# Reshaping a nanobody against an APSES-type domain, mutation by mutation

The target is an HTH APSES-type domain-containing protein from the fungus *Rhizopus*; the chain used here may be one domain of it. APSES domains are DNA-binding modules of fungal transcription factors.

Target sequence: MDLNHSRPSLNVVDWEHENTACYQIEARDICVSRRQDNDMVNCTKLLNLAGLSRTRREAILNDEGHRVVARVGSMALKGVWLPLDRAKYLAETYGLTDLLYPLLVNDPSNFLSSQSN

The binder is a nanobody, and its loops CDR1, CDR2 and CDR3 do most of the touching.

Starting nanobody sequence: QVQLQESGGGLVQAGGSLRLSCAASGGTSRIYSMAWFRQAPGKAREFAAGIRVRSGSTDYEDSVKGRFTISRDNAKNTMYLQMNSLKPEDTAVYYCAAIIIVKGPLLTNEDQYDYWGKGTQVTVSS

Structure prediction before any mutation:
């Protein structure tokens, strides 16, 4: 029996509409994704993982200067995307750094498991 | 979309040096990693050296460590392979390859490379 309480595993999902793929972690039934092509992170999902109300999440995200809104794709990919440094700041602010560690490191590929299908 | 063009191959005496170049164009901001693979006559294509674009970290096949140096000029979107102390067994077609979509942890796995150049011949005479 292995009682290891390791972090959620890192996966890759395709994002056909954007001609890229994302690194993705699921924690507390919420998927948080990072684009491979530009390192932006879905911070709508990050703040949802933090347990913030919709009103509070929107207030935080609307104050971000370098935000991109995605309206197409799976539910896990829709939302407001921010640059990696801003996502790291929010993760630190809301106590998510350890939970999201594999997603937010400089090179997440080191945390990928064997080839997914 | 991404196009890769190798240059710098040729004939060289054992113990000599060559520098290969791989110029990348089209969608180059999306390149995660670039590598050199080589295929000797009658053999499978094998990894020689690779470089991650953002970190600059490098990997080398054991047989070329200490003799080959991979580098990249980000401003020119060009990867280089400096090959020193060349041996006849280094004779091969050298291919430039690039990863756009990372699907696994091993950058030495040929199947991860989305784009390939046409190759450049290196011949090392004894």
């Amino acid at each position: 029996m292995d009682l290891n309480h390791s972090r959620p595993s890192l996966n890759v999902v395709d994002w056909e509409h954007e001609n890229t793929a994302c690194y993705q972690i699921e924690a507390r039934d919420i998927c948080v994704s990072r684009r491979q092509d530009n390192d932006m992170v879905n911070c709508t999902k990050l703040l949802n993982l933090a347990g913030l109300s919709r009103t509070r999440r929107e207030a935080i995200l609307n104050d971000e200067g370098h935000r991109v809104v995605a309206r197409v794709g799976s539910m896990a990919l829709k939302g407001v995307w921010l640059p990696l440094d801003r996502a790291k700041y929010l993760a630190e602010t809301y106590g998510l750094t350890d939970l999201l560690y594999p997603l937010l490191v400089n090179d997440p590929s080191n945390f990928l498991s064997s080839q997914s299908n | 979309q991404v196009q890769l063009q190798e240059s710098g191959g040729g004939l060289v005496q054992a113990g000599g040096s060559l520098r290969l170049s791989c110029a990348a164009s089209g969608g180059t901001s999306r390149i995660y990693s670039m590598a050199w693979f080589r295929q000797a006559p009658g053999k499978a294509r094998e990894f020689a050296a690779g470089i991650r674009v953002r970190s600059g970290s490098t990997d080398y096949e054991d047989s070329v460590k200490g003799r080959f140096t991979i580098s990249r000029d980000n401003a020119k979107n060009t990867m280089y392979l400096q090959m020193n102390s060349l041996k006849p067994e280094d004779t091969a077609v050298y291919y430039c390859a690039a990863i756009i979509i990372v699907k696994g942890p091993l950058l030495t796995n040929e199947d991860q490379y989305d784009y390939w150049g046409k190759g450049t011949q290196v011949t090392v005479s004894s």

Residues in both chains are numbered sequentially from the first one shown, so the nanobody numbers do not follow an antibody scheme.

The site on the target is mostly polar loop, including Gln36 to Asn38, Asn106, Asp107 and Leu112 to Ser114. Strands contribute Val12, Asp14, Ala21, Tyr23 and Asp39. Three acidic residues stand out: Asp14, Asp39 and Asp107. In the starting model, the binder's Lys103 pairs with Asp14, Arg54 with Asp39, and Arg52 with Asp107.

Structures and outcomes alike are computed, not measured, so experiments might tell a different story.

Each mutant below is built on the working design, meaning the best one so far, and is compared with it.

## p.Tyr32Met + p.Ser57Asn + p.Lys103Arg

In CDR1, the binder's Tyr32 hydrogen-bonds to the target's Asp107 and Ser109 and packs against Asp107. Ser57 in CDR2 has no steady contact, and Lys103 in CDR3 forms a salt bridge with Asp14.

Computed binding goes up, and all three mutations enter the working design. Met32 now packs on Gln36, Asn57 still has no steady contact, and Arg103 keeps the salt bridge, as its positive charge would suggest. Which mutation helps cannot be told from this mutant.

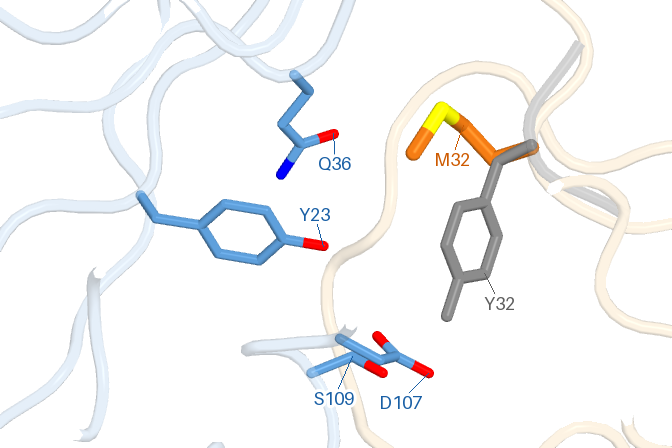
Close-up of p.Tyr32Met near the target's Tyr23, Gln36, Asp107 and Ser109, with the old side chain gray, the new one orange and target residues blue. Dashes in these pictures mark polar contacts in a single prediction; a bond that most other predictions lack is treated as absent in the text.

## p.Met32Leu + p.Arg54Leu + p.Leu106Glu

Met32 lies on Gln36. Arg54 in CDR2 hydrogen-bonds to the backbone of Gln36 and forms a salt bridge with Asp39, though it also sits near the like-charged Arg34 of the target. Leu106 in CDR3 packs on Ser114.

This mutant is predicted to weaken binding greatly, so the working design stands. The model settles on no reliable arrangement, leaving no new contacts to read. Removing the positive charge opposite Asp39 may contribute, but three changes are mixed together.

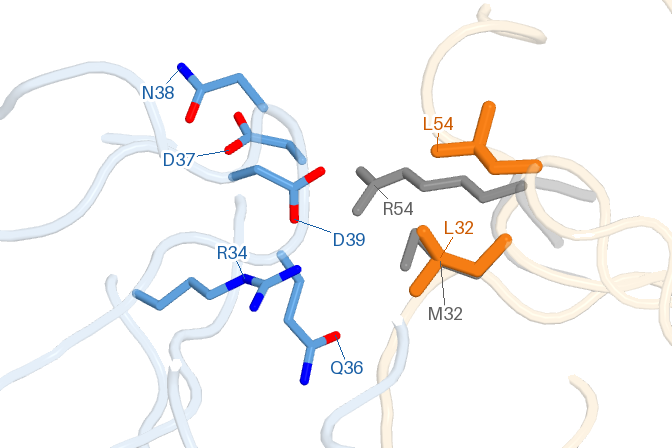
Close-up of p.Arg54Leu and p.Met32Leu, laid onto the earlier design's pose, with the target's Arg34, Gln36, Asp37, Asn38 and Asp39.

## p.Val102Arg

Val102, in CDR3, packs on the target's Tyr23, while its backbone hydrogen-bonds to Gln36.

The single mutation is predicted to be strongly deleterious and is dropped. The binding pose is no longer dependable. A likely reason is that a long, charged side chain suits the spot beside Tyr23 less well than a small nonpolar one.

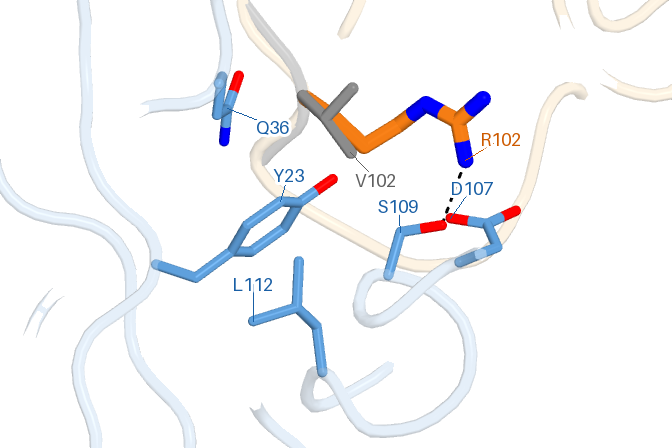
Close-up of p.Val102Arg with the target's Tyr23, Gln36, Asp107, Ser109 and Leu112.

## p.Ile101Tyr + p.Arg103Tyr + p.Leu106Pro

All three positions are in CDR3. Ile101 packs on Thr20 and Ala21, Arg103 holds its salt bridge with Asp14, and Leu106 rests on Ser114.

Computed binding goes down sharply, and nothing is carried forward. No trustworthy pose emerges. Tyrosine cannot replace arginine's charge opposite Asp14, which may be part of the problem; the other two mutations could matter as much.

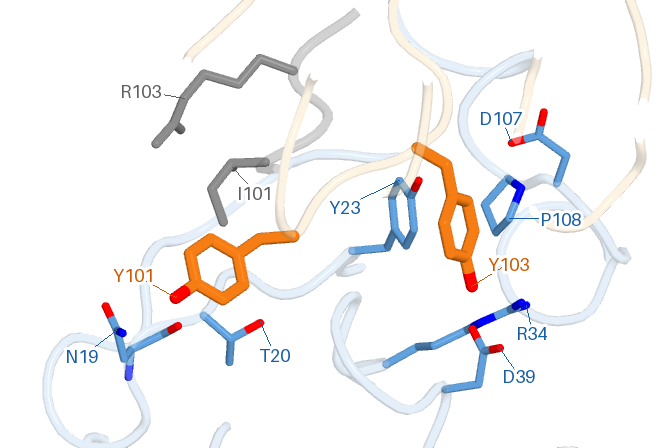
Close-up of p.Ile101Tyr and p.Arg103Tyr, laid onto the earlier design's pose, with the target's Asn19, Thr20, Tyr23, Arg34, Asp39, Asp107 and Pro108.

## p.Ile100Tyr + p.Pro105Ile + p.Leu106Gln

Ile100 only grazes Gln36. Pro105 packs across Leu112, Ser113 and Ser114, and Leu106 packs on Ser114.

The combination is predicted to be highly deleterious, and the working design is kept. With the modelled pose uncertain, the contacts cannot say which mutation does the harm.

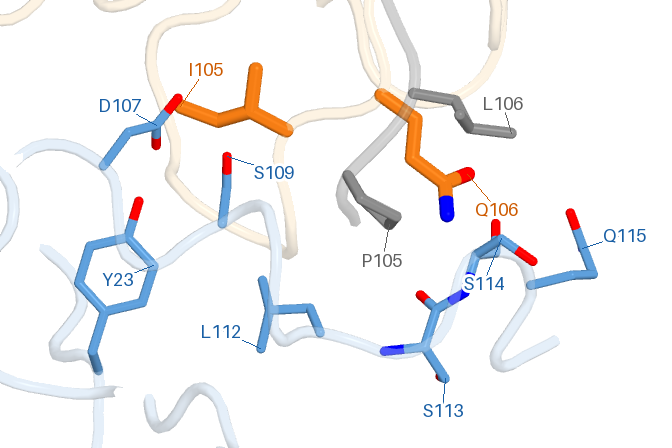
Close-up of p.Pro105Ile and p.Leu106Gln, laid onto the earlier design's pose, with target residues including Asp107, Leu112, Ser113 and Ser114.

## p.Ile100Val

This mutant changes position 100 alone, where Ile100 makes its light contact with Gln36.

The mutation is predicted to be neutral, so the working design keeps Ile100. Val100 touches Gln36 just as lightly, and elsewhere the binder's Arg30 gains a hydrogen bond to the backbone of Asn19. Valine is also nonpolar and only slightly smaller, which probably explains why so little changes.

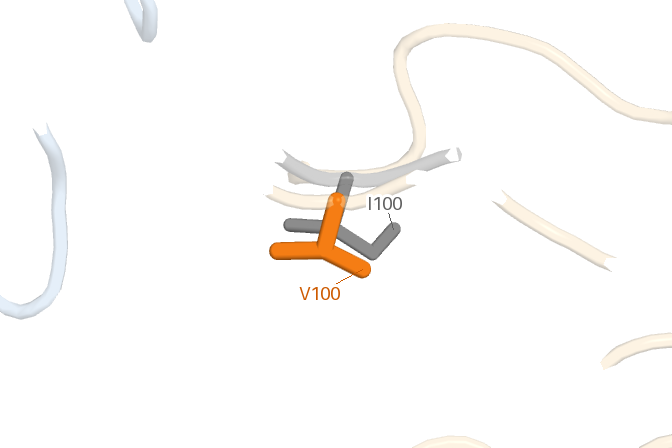
Close-up of p.Ile100Val, with no target residue near enough to be drawn.

## p.Ile99Ala + p.Thr108Ser + p.Asp111Glu

None of these CDR3 residues has a steady contact with the target.

Even so, the mutant is predicted to strengthen binding, and all three mutations join the working design. The new residues do not touch the target steadily either. The gains lie elsewhere: Met32 also packs on Asp37, and Arg54 packs on Asn38 and hydrogen-bonds to its backbone. Any benefit is therefore probably indirect, and it cannot be assigned to one mutation.

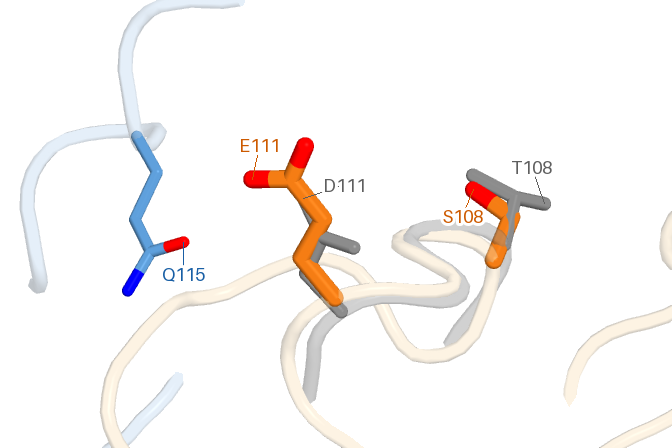
Close-up of p.Asp111Glu and p.Thr108Ser with the target's Gln115.

## p.Ser33Gln + p.Leu106Ser + p.Asn109Pro

Ser33 in CDR1 and Asn109 in CDR3 have no steady contact, and Leu106 now only brushes Ser114.

Computed binding drops a long way, and the mutations are discarded. Ser106 in fact gains contact, packing on Ser114 and hydrogen-bonding to its backbone; Arg30 packs on Asn19 and Val102 on Gln36. Gln33 and Pro109 still touch nothing steadily. Meanwhile Ser55 and Asn57, both in CDR2, lose their hydrogen bonds to Asp107, and Ser55 its packing there. Losing those polar contacts may outweigh the gains.

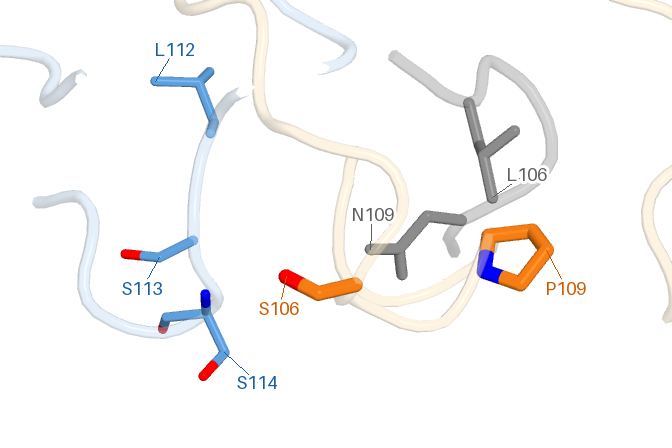
Close-up of p.Leu106Ser and p.Asn109Pro, with the old binder laid onto the new pose, near the target's Leu112, Ser113 and Ser114.

## p.Arg52Tyr + p.Ser55Lys + p.Leu106Met

In CDR2, Arg52 hydrogen-bonds to Ser109, while Ser55 hydrogen-bonds to Asp107 and packs on it. Leu106 brushes Ser114.

The mutant is predicted to be severely deleterious, and the working design does not change. Tyr52 and Met106 have no steady contact, and Lys55 just reaches Asn106. Arg30 takes up a salt bridge with Asp14 and packs on Asn19 and Thr20, but Arg103 loses its own bridge to Asp14. Arg54's hydrogen bond to Asn38 and Asn57's to Asp107 also go. The broad loss of polar contacts fits the result without singling out a mutation.

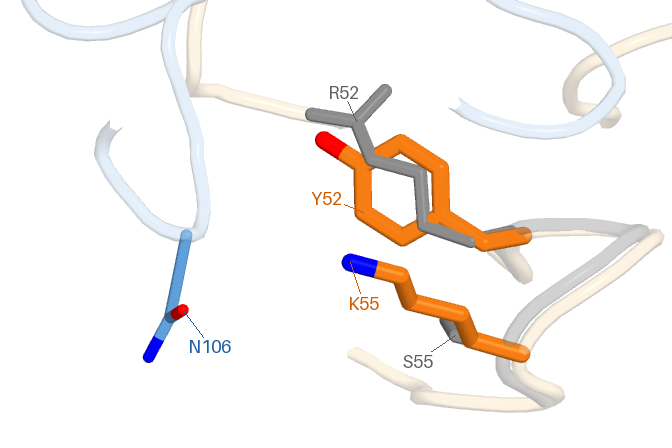
Close-up of p.Ser55Lys and p.Arg52Tyr, with the old binder laid onto the new pose, near the target's Asn106.

## p.Arg54Ser + p.Leu106Trp + p.Asn109Tyr

Arg54 is busy here: it packs on Asp37 and Asn38, hydrogen-bonds to the backbone of both, and forms a salt bridge with Asp39. Leu106 brushes Ser114, and Asn109 has no steady contact.

Predicted binding falls steeply, and none of the three is kept. The pose shifts. Ser54 merely grazes Asp107, Trp106 packs on Ser114, and Tyr109 remains without steady contact. Met32 loses Asp37, and Asn57 loses its hydrogen bond to Asp107. Serine is short and uncharged, so it cannot stand in for Arg54 at Asp39, a plausible part of the loss.

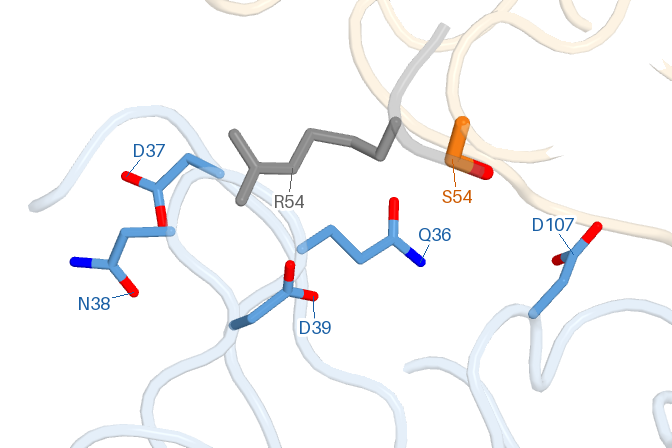
Close-up of p.Arg54Ser with the target's Gln36, Asp37, Asn38, Asp39 and Asp107.

## p.Met32Tyr + p.Gly104Ser + p.Glu111Asp

Met32 packs on Gln36 and Asp37. Gly104, in CDR3, lightly meets Ser109, Leu112 and Ser113, and Glu111 has no steady contact. Two of these mutations restore starting residues, Tyr32 and Asp111.

The mutant is predicted to weaken binding greatly, so Met32, Gly104 and Glu111 stay. The model gives no pose firm enough to interpret, and the cause remains open.

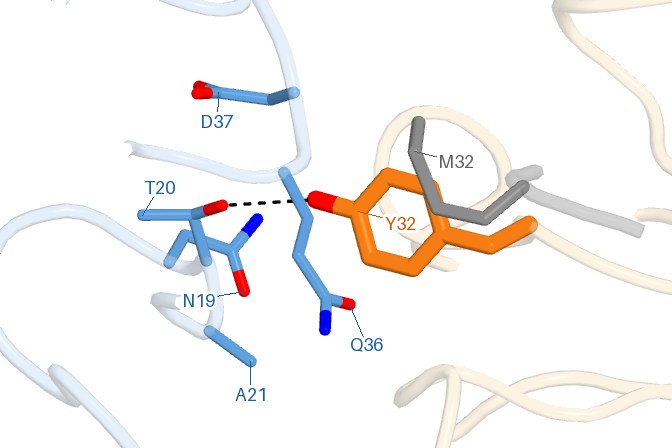
Close-up of p.Met32Tyr with the target's Asn19, Thr20, Ala21, Gln36 and Asp37.

## p.Ile101Val + p.Arg103Asn + p.Asn109Val

Ile101 packs on Ala21, Arg103 pairs with Asp14, and Asn109 has no steady contact.

Computed binding again goes down by a large margin, and the working design is retained. Its pose cannot be relied on. Asparagine is polar but uncharged, so the lost salt bridge is one reasonable suspect among three mutations.

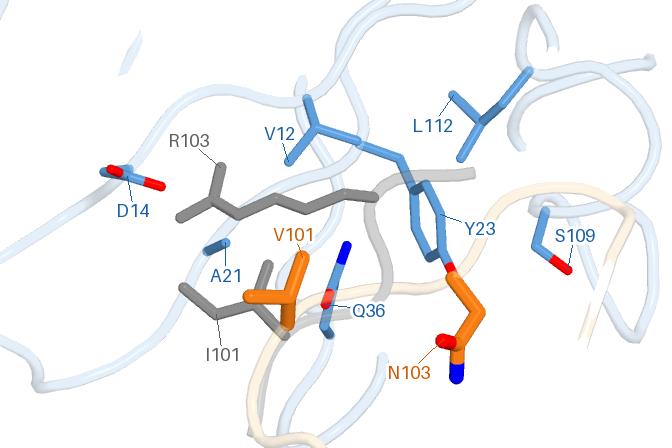
Close-up of p.Arg103Asn and p.Ile101Val, laid onto the earlier design's pose, with target residues including Asp14, Ala21, Tyr23 and Gln36.

## p.Arg30Asn

Arg30, in CDR1, makes only slight contact with Asn19.

Changed by itself, it is predicted to be strongly deleterious, and Arg30 remains. No confident arrangement survives. Such a light contact does not explain so large an effect, though losing a positive charge near an acidic site may play a part.

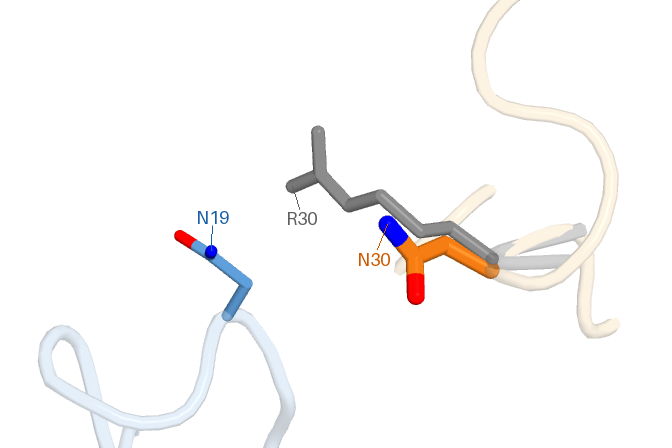
Close-up of p.Arg30Asn, laid onto the earlier design's pose, with the target's Asn19.

## p.Leu107Phe

Leu107, in CDR3, has no steady contact with the target.

The mutation is predicted to be beneficial, and Phe107 joins the working design. Phe107 does not touch the target steadily either. Instead, the backbone of Ser55 gains a hydrogen bond to Asn106, and Asn57 packs on Asp107. The effect therefore looks indirect; the larger aromatic side chain may alter how the binder's own loops sit.

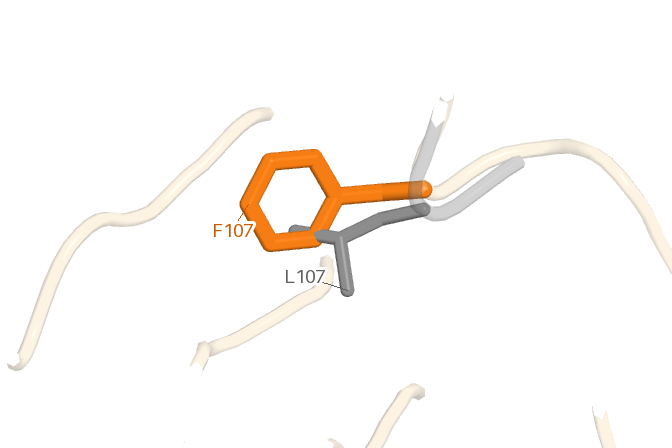
Close-up of p.Leu107Phe, with no target residue near enough to be drawn.

## p.Met32Tyr

Here the tyrosine is tested alone, replacing a Met32 that packs on Gln36 and Asp37.

Computed binding falls far below that of the working design, which keeps methionine. Oddly, Tyr32 has more contacts: it still packs on Gln36 and Asp37, and it adds hydrogen bonds to Thr20 and to the backbone of Asp37. The contacts do not explain the loss, a reminder that counting them is not enough.

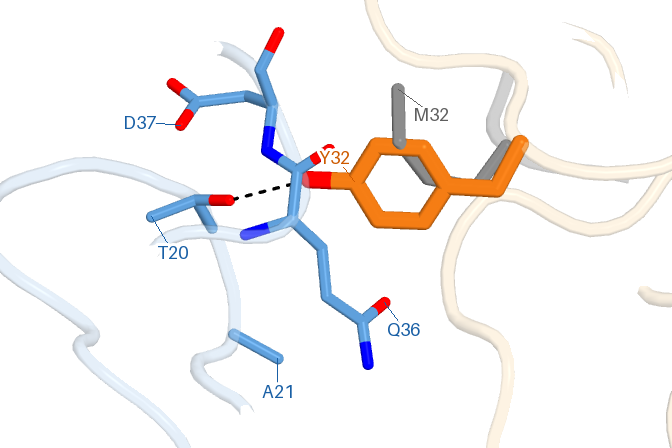
Close-up of p.Met32Tyr with the target's Thr20, Ala21, Gln36 and Asp37.

## p.Met32Asp + p.Ile101Met + p.Leu106Ile

Met32 packs on Gln36 and Asp37, Ile101 on Ala21, and Leu106 brushes Ser114.

The mutant is predicted to be markedly deleterious and is set aside. The pose shifts, and Asp32 only grazes Gln36. Met101 packs on Thr20 and Ala21, while Ile106 brushes Ser114 as before. Arg54 gives up Asp37 and Asn38 for Asn106 and Asp107, and comes close to the like-charged Arg34. Placing a negative charge near the target's Asp37 could cause repulsion, though the mutations are not separated.

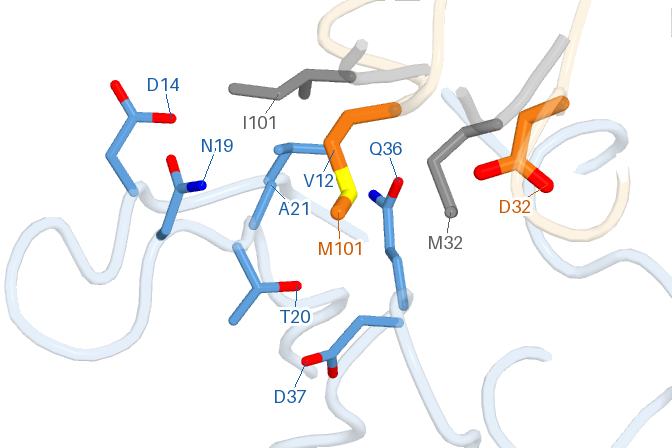
Close-up of p.Ile101Met and p.Met32Asp with target residues including Asp14, Thr20, Ala21, Gln36 and Asp37.

## p.Met32Ile

Position 32 changes alone once more, from a Met32 that packs on both Gln36 and Asp37.

The mutation is predicted to weaken binding, plainly but less drastically than tyrosine did, and Met32 stays. Ile32 still packs on Gln36 but loses Asp37. Isoleucine is nonpolar too, but its side chain is shorter, which may limit its reach.

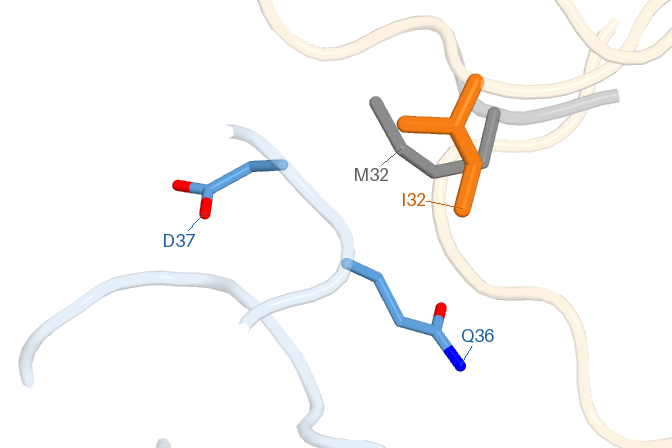
Close-up of p.Met32Ile with the target's Gln36 and Asp37.

## p.Arg52Asn + p.Arg103Lys + p.Leu106Asn

Arg52 hydrogen-bonds to Ser109, Arg103 forms its salt bridge with Asp14, and Leu106 brushes Ser114.

Predicted binding is much weaker, and the working design is unchanged. Asn52 only grazes Asp107 and Ser109, and Asn106 has no steady contact. Lys103 lightly touches Leu112 and Ser116 instead of pairing with Asp14. Met32 loses Asp37, Arg54 its packing on Asn38, and Ser55 its backbone hydrogen bond to Asn106. Lysine did pair with Asp14 in the starting design, so charge alone does not secure that bridge.

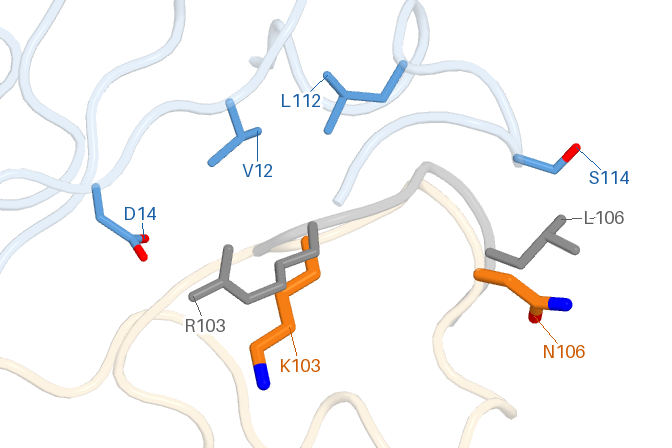
Close-up of p.Arg103Lys and p.Leu106Asn with the target's Val12, Asp14, Leu112 and Ser114.

## The overall best design

The best design is the one reached with p.Leu107Phe. It carries seven mutations relative to the start: p.Tyr32Met, p.Ser57Asn, p.Ile99Ala, p.Lys103Arg, p.Leu107Phe, p.Thr108Ser and p.Asp111Glu. Its predicted binding is far better than the starting design's, and its modelled interface is confident.

Final nanobody sequence: QVQLQESGGGLVQAGGSLRLSCAASGGTSRIMSMAWFRQAPGKAREFAAGIRVRSGNTDYEDSVKGRFTISRDNAKNTMYLQMNSLKPEDTAVYYCAAAIIVRGPLFSNEEQYDYWGKGTQVTVSS

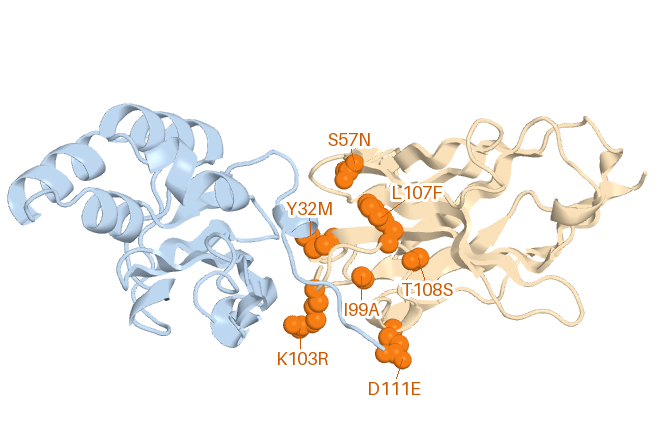
The whole final complex, with the target pale blue, the binder pale orange and the side chains that differ from the start shown as orange spheres.

## What this target wants from a binder

The predictions favor positive charge facing the target's acidic residues. Arg54 reaches Asp39 and the neighboring loop, and Arg103 pairs with Asp14. Every replacement of either residue in the improved designs accompanied a large loss, but always alongside other mutations, so their individual weight is unproven. Arg30 is clearer: changing it alone to asparagine is costly, although its contacts do not show why.

Position 32 favors a flexible, nonpolar methionine over Gln36 and Asp37. Tested alone, isoleucine is worse and tyrosine far worse.

In CDR3, Val102 should stay small and nonpolar; arginine there is strongly disfavored. Ile101 on Ala21 and Pro105 on Leu112 to Ser114 look worth keeping, though neither was tested alone. Position 100 tolerates isoleucine or valine.

In CDR2, the polar residues Arg52, Ser55 and Asn57 serve Ser109, Asn106 and Asp107, and are best left in place. Leu106 is unresolved, because each of its replacements came within a failing combination.

Finally, residues that never touch the target can still matter, as Phe107 shows. The predictions advise against giving up the arginines, putting a charge at position 102, or judging a mutation only by the contacts it adds.